Designing an antibody Fv against a VOC domain-containing protein

This site on a VOC domain-containing protein mixes glutamates, which are costly to take out of water, with aromatic and other nonpolar side chains that gain from being covered. A binder must deal with both on one surface of strands and loops.

Target sequence: MANPFVHIELQTKDLGKAKEFYSKLFDWQLEDLPMPGGGAPYTMINVGEGTGGGMFTNPEPNVPPQWLAYVGVDDIEASTRKARELGGTVVKDVMEVGEHGWMSVIVDPGGAVFAMWKSKEG

Starting Fv: VH: QVQLQQPGAELVKPGTSMKLSCKASGYKFTDYLMHWVKQRPGQGLEWIGMIYPGNGDAKYNENFKSKATLTVDKSSSTAYMQFSSLTSEDSAVYYCVRLKLGAFGYTRILEYWGQGTTLTVSS VL: DIVLTQSPASLAVSLGQRATISCRASESLIKYNHDYLHWYQQKPGQPPKLLIFRASKRQSGIPVRFSGSGSRTDFTLTINPVEADDVATYYCHQDYNTIQTFGSGTKLEIK

Backbone model:
Amino acid sequence: MANPFVHIELQTKDLGKAKEFYSKLFDWQLEDLPMPGGGAPYTMINVGEGTGGGMFTNPEPNVPPQWLAYVGVDDIEASTRKARELGGTVVKDVMEVGEHGWMSVIVDPGGAVFAMWKSKEG
Amino acid sequence: QVQLQQPGAELVKPGTSMKLSCKASGYKFTDYLMHWVKQRPGQGLEWIGMIYPGNGDAKYNENFKSKATLTVDKSSSTAYMQFSSLTSEDSAVYYCVRLKLGAFGYTRILEYWGQGTTLTVSS
Amino acid sequence: DIVLTQSPASLAVSLGQRATISCRASESLIKYNHDYLHWYQQKPGQPPKLLIFRASKRQSGIPVRFSGSGSRTDFTLTINPVEADDVATYYCHQDYNTIQTFGSGTKLEIK
């Protein structure tokens, strides 16, 4: 049908401070899930109704703290090619994410970063 | 291909302790939670607990906290459940089950089941 | 703990007819816009087999005659049409909380 937003993800440098800030600002229910290989968790954000999100610590020094929106697509290879044809910059080409699905990361012509997602679950 | 290998049967005496094994193959053992489920003869299913193989942390059903200890051996990709002191009430089939996590944690289902170990505690 | 109440405890259905199995949760199972209720089939001597996850999603390889419906606290597994291979016990299961629970089961027999 349409291409919905499927997930909104905070990439932060300090997960603890982010959790404190957002839990005091919003009535979100946070749930920590283990990450592969241990370490800091992936924090799920339950917003009640509507598209939820997550938070995690991104240690990469060249990636600023940001909210990354994921848009669901039916054919991630075709959509990523189309994004490039439309003047987007493909920062991460289609890659498989474990047993979960595929993603790509795009910078639109105006400089905004977003992601596309195709679930292996359909 | 995900496989969970369990011994088919174990016969033990009351008052002993015992460790049931679950050998995993076909995936990265430390990336997925392992769950344990009890089923007494002719009865339903009881969730015992789960363990994070990457760091060994475990969570338990309150009813099983004093009975069972969950551990892993990462080098052999094997999960264990150890019983403290066996009674006839512990006679049951015990399943290990790998959780399937979907994208971002939205899907969390017990998908990959071992064949189960039938534990008989008898004098 | 979340209590899952299944009904009926047993059910006899003629081949080709519809079987309907109910599961009621003691509290709402909605989280992240999904119902965290799942359905399993178990035949004697076998482990449970996943049929339906998140209330209504059919697991890969499961025939379309199995369907799930409902939301929040009231859930239904429907088998239509019932075939001889469907003789089994069916369980609902919730993983809404860390502490997981199962329904008591519904035994399906052919009339």

Every structure and binding outcome here is computed, and none is measured. HC and LC mark the binder's heavy and light chains, each numbered sequentially rather than by an antibody scheme. The baseline is the best design so far.

1. Problem: If we swap in HC Y32G, HC K100H, HC F104N and LC N33L, does the binder hold the target any differently? Solution: Yes, its predicted hold is far weaker. In the baseline, HC F104 rests against target H7, Y70 and W117, while HC Y32 and LC N33 hydrogen-bond to target E99 and the G50 backbone, respectively. The variant cannot be placed reliably, so losing these interactions is only a plausible cause. The baseline stays.

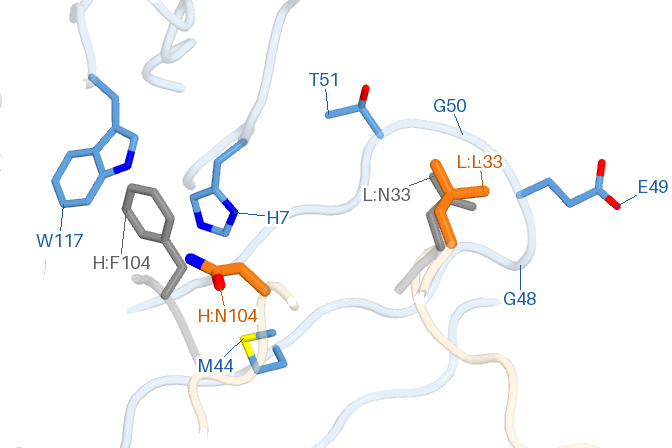
HC F104N and LC N33L overlaid on the baseline pose near target H7, G50 and W117, with old side chains gray, new ones orange and target residues blue. Here and below, any dashes link polar atoms that lie close in one sampled model; the discussion ignores those that don't recur across predictions.

2. Problem: If HC L33Y and HC K100Y are made, does binding suffer? Solution: No, predicted binding improves. Neither old side chain has a steady target contact, whereas HC Y33 lies against target P34 and HC Y100 against target E121. HC A103 and HC Y106 also gain contacts, although HC Y32 stops packing against target E99. The broad rings probably supply packing that the old residues miss. Both changes enter the baseline.

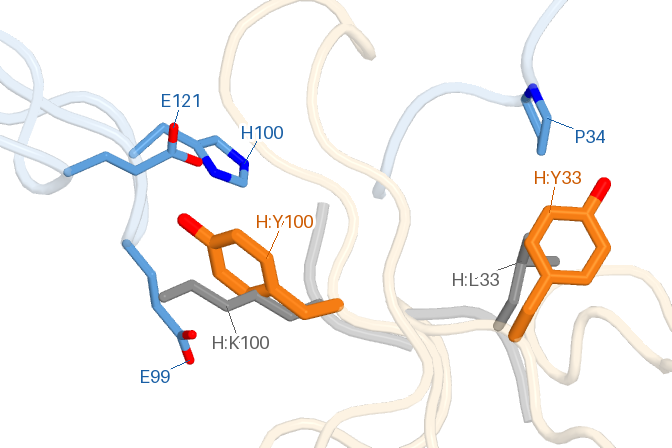
HC K100Y and HC L33Y with target P34, E99, H100 and E121.

3. Problem: Is the variant with HC L99M, HC L101I, HC A103Y and LC D35N a weaker or stronger partner? Solution: Stronger, the prediction suggests. HC A103 touches target H100 and W117; tyrosine also reaches target V97 and M103, and its backbone hydrogen-bonds to target H100. HC I101 only grazes the target, and the other two positions make no steady contact. Filling this largely nonpolar patch is the likeliest benefit, though no change is tested alone. All four carry forward.

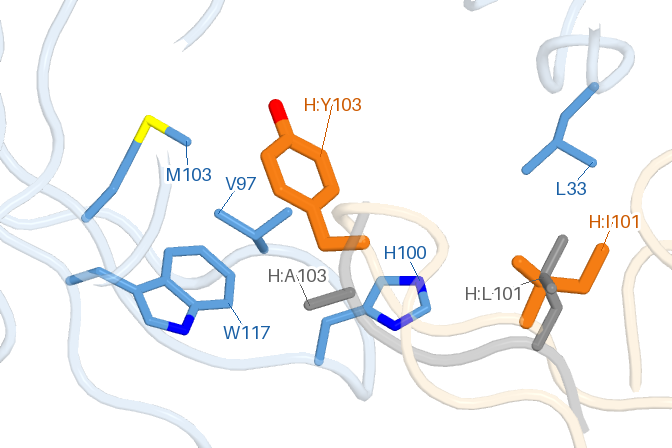
HC A103Y and HC L101I with target L33, V97, H100, M103 and W117.

4. Problem: Rank HC R98T plus LC Y32I against the baseline: which binds more strongly? Solution: The baseline, by a wide predicted margin. LC Y32 covers target M44, I45 and N46 and hydrogen-bonds to target E31, while HC R98 only brushes target E99. Isoleucine lacks both ring and hydroxyl, which may explain the loss, but the variant yields no dependable structure to check.

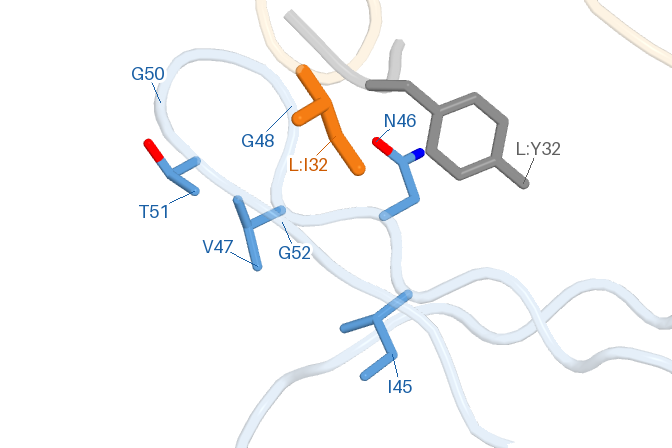
LC Y32I overlaid on the baseline pose near target I45, N46 and G48.

5. Problem: Do HC Y52F and HC Y106F push affinity up or down? Solution: Sharply down, as computed. Each change removes just a hydroxyl. Both rings keep their packing, but HC 106 loses its hydrogen bond to target H7, and bonds from HC Y32 to target E99 and HC Y100 to target E121 also disappear. The bond to target H7 may help position the binder, though HC Y52F could share the blame.

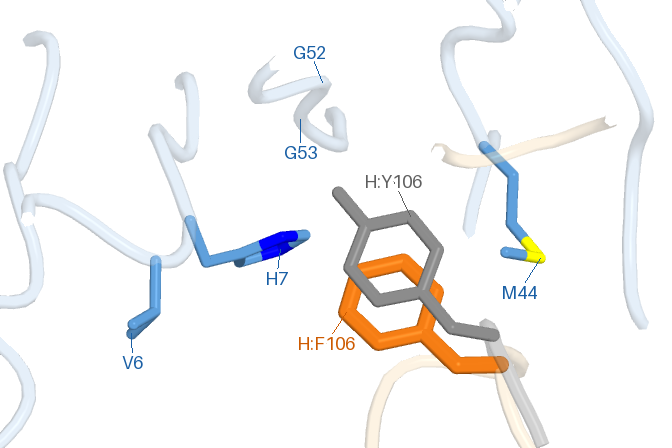
HC Y106F with target H7, M44, G52 and G53.

6. Problem: Do HC Y103S and LC K31H leave binding any different from the baseline? Solution: Yes, it is predicted to be much weaker. Serine trades the tyrosine's broad packing for hydrogen bonds to target S119 and E121. Histidine trades a salt bridge with target E31 for a hydrogen bond and packing at target N46. The new contacts apparently cannot repay the combined loss of ring and charge.

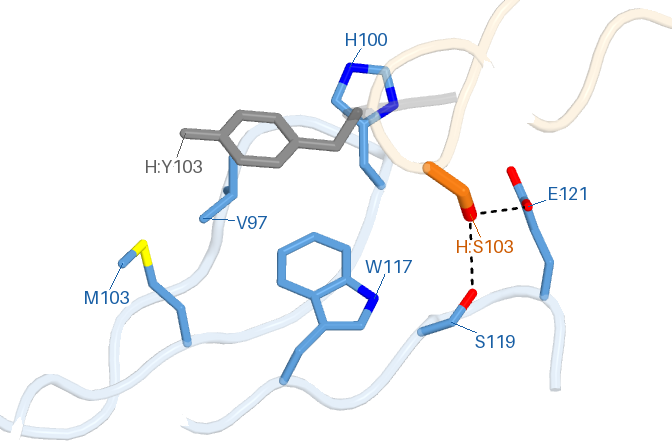
HC Y103S with target V97, H100, M103, W117, S119 and E121.

7. Problem: If we swap in HC Y52E and HC G102N, does the binder's hold change? Solution: Yes, the modelled hold loosens greatly. HC 52 still meets target P34 and HC 102 remains marginal, so the local contacts explain little. Elsewhere, HC Y32 loses its bond to target E99, and HC Y100 its packing on target E99 and E121. Added negative charge may suit this acidic site poorly.

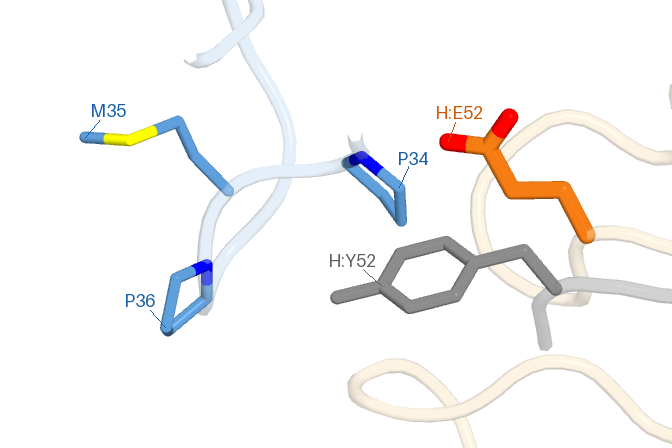
HC Y52E with target P34, M35 and P36.

8. Problem: If HC Y33E and HC T107V are made, does binding suffer? Solution: Yes, predicted binding suffers badly. HC 33 lets go of target P34. Valine, shaped like threonine but without its hydroxyl, still touches target E121 but loses the hydrogen bond. HC Y103 also comes away from target V97, H100 and M103, suggesting that the disturbance spreads along the loop.

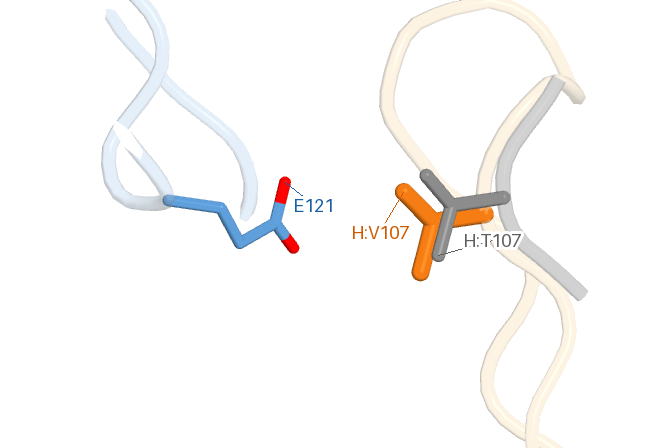
HC T107V with target E121.

9. Problem: Is the variant with HC Y33L, Y100K, I101L and Y103S a weaker or stronger partner? Solution: Far weaker, by prediction. In the baseline, HC Y100 lies against target E99, H100 and E121 and hydrogen-bonds to the last two; lysine merely skims target E99. HC S103 again exchanges packing for polar contacts. Since HC L33 still touches target P34 and HC 101 stays peripheral, the missing rings at HC 100 and 103 are the main suspects.

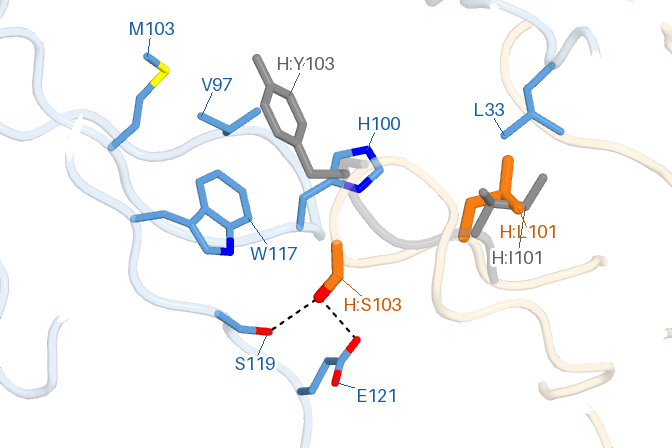
HC Y103S and HC I101L with target L33, V97, H100, M103 and W117.

10. Problem: Rank the variant with HC Y32R, Y100N, G105W and T107R against the baseline: which binds more strongly? Solution: The baseline is predicted to bind far more strongly. HC W105 gains packing on target L33, P34 and M44, and HC R107 forms a salt bridge with target E121. However, HC R32 and HC N100 scarcely reach the target, and both tyrosines' hydrogen bonds are gone. Extra bulk and complementary charge seem not to compensate.

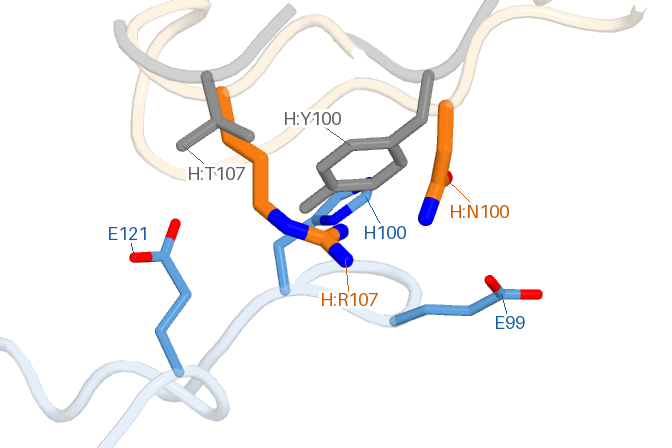
HC Y100N and HC T107R with target E99, H100 and E121.

11. Problem: Do HC G102I and HC G105A push affinity up or down? Solution: Predicted affinity falls steeply. Both glycines make only glancing contact in the baseline, and the variant has no trustworthy pose. Glycine permits tight turns and close approaches, so side chains here may distort or crowd the loop carrying HC Y103 and HC F104.

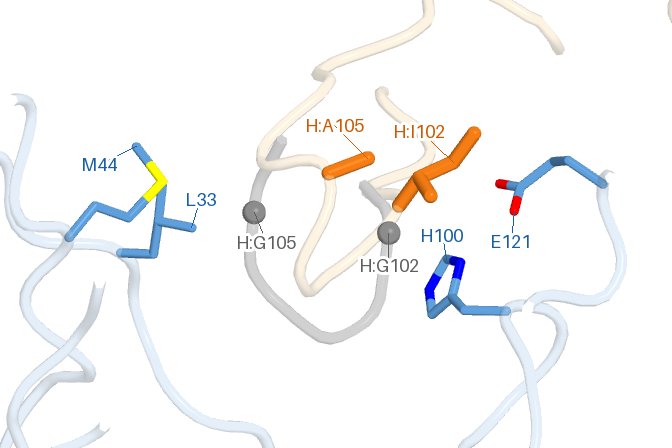
HC G102I and HC G105A overlaid on the baseline pose near target L33, M44, H100 and E121.

12. Problem: Do HC T107D and LC I30L leave binding any different from the baseline? Solution: Yes, computed binding is much weaker. HC 107 loses its hydrogen bond and packing at target E121, plausibly because the two carboxylates repel, and HC Y100 loses that partner too. LC L30 keeps contact with target E49 but not G48, which may add to the cost.

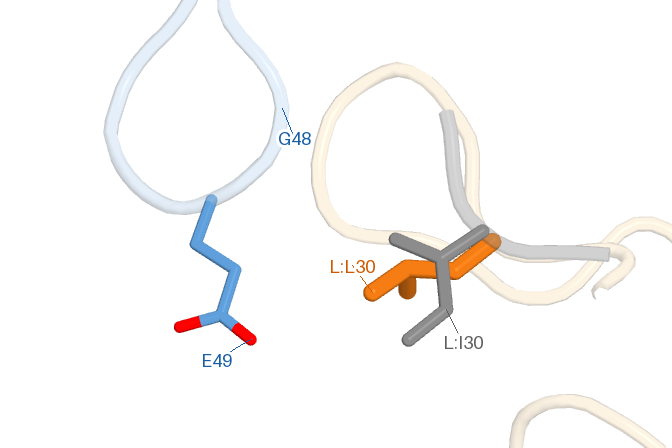
LC I30L with target G48 and E49.

13. Problem: If we swap in HC D31F, HC G54Y, HC T107S and LC H34R, does the binder hold on differently? Solution: Yes, it is expected to hold far less well. The new rings extend onto target G37 and G38, serine keeps the bond to target E121 without threonine's packing, and LC 34 still has no steady contact. Meanwhile, HC Y100, HC Y103 and LC N33 each lose an interaction. The added coverage may unsettle the existing fit.

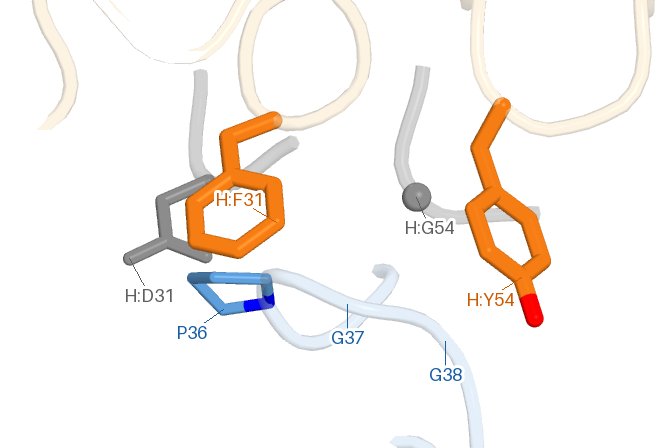
HC D31F and HC G54Y with target P36, G37 and G38.

14. Problem: If HC D31F, Y100E, Y103N and R108K are made, does binding suffer? Solution: Yes, severely, according to the prediction. Two well-packed tyrosines are removed, and an acid takes a position that faces target E99 and E121 in the baseline. Lysine keeps the charge that HC R108 offers target E31, but with no credible pose, the fate of that salt bridge is unknown.

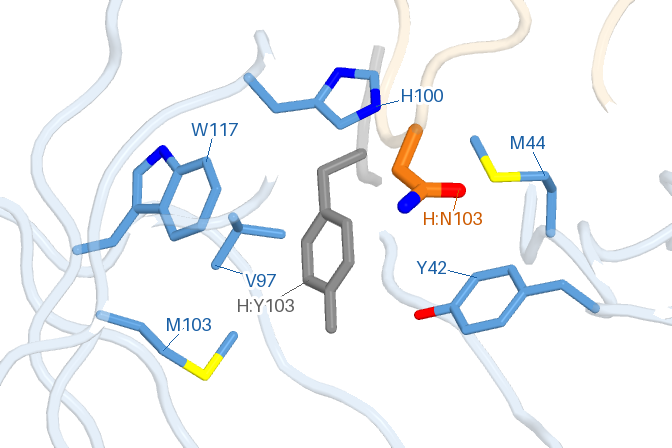
HC Y103N overlaid on the baseline pose near target V97, H100, M103 and W117.

The best design is the one from trial 3, carrying HC L33Y, L99M, K100Y, L101I and A103Y with LC D35N; no later change is kept. It is predicted to bind far better than the start, with moderate confidence in the modelled interface.

Final Fv: VH: QVQLQQPGAELVKPGTSMKLSCKASGYKFTDYYMHWVKQRPGQGLEWIGMIYPGNGDAKYNENFKSKATLTVDKSSSTAYMQFSSLTSEDSAVYYCVRMYIGYFGYTRILEYWGQGTTLTVSS VL: DIVLTQSPASLAVSLGQRATISCRASESLIKYNHNYLHWYQQKPGQPPKLLIFRASKRQSGIPVRFSGSGSRTDFTLTINPVEADDVATYYCHQDYNTIQTFGSGTKLEIK

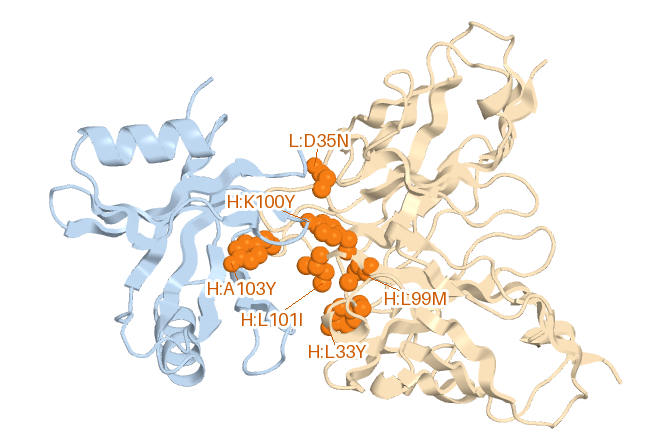
The final complex, with the target pale blue, the binder pale orange and side chains that differ from the start as orange spheres.

For this target, the predictions favor an aromatic third heavy-chain binding loop. HC Y103 covers target V97, H100, M103 and W117, while HC F104 meets target H7, Y70 and W117. Side chains that both pack and hydrogen-bond complete the loop: HC Y100 at target H100 and E121, HC Y106 at target H7, and HC T107 at target E121.

Around that center, the favored design sets HC Y33 and HC Y52 against target P34 and bonds HC Y32 to target E99. LC Y32 lies along target M44 to N46, LC I30 and LC N33 hold the target loop from G48 to G50, and the positive HC R108 and LC K31 pair with target E31.

The predictions argue against shrinking the central rings, stripping bonded hydroxyls, adding acids near the target's glutamates, or replacing the glycines at HC 102 and 105. Because every trial combines changes, these preferences are inferences about individual positions. In these models, new contacts do not make up for disturbing the aromatic center.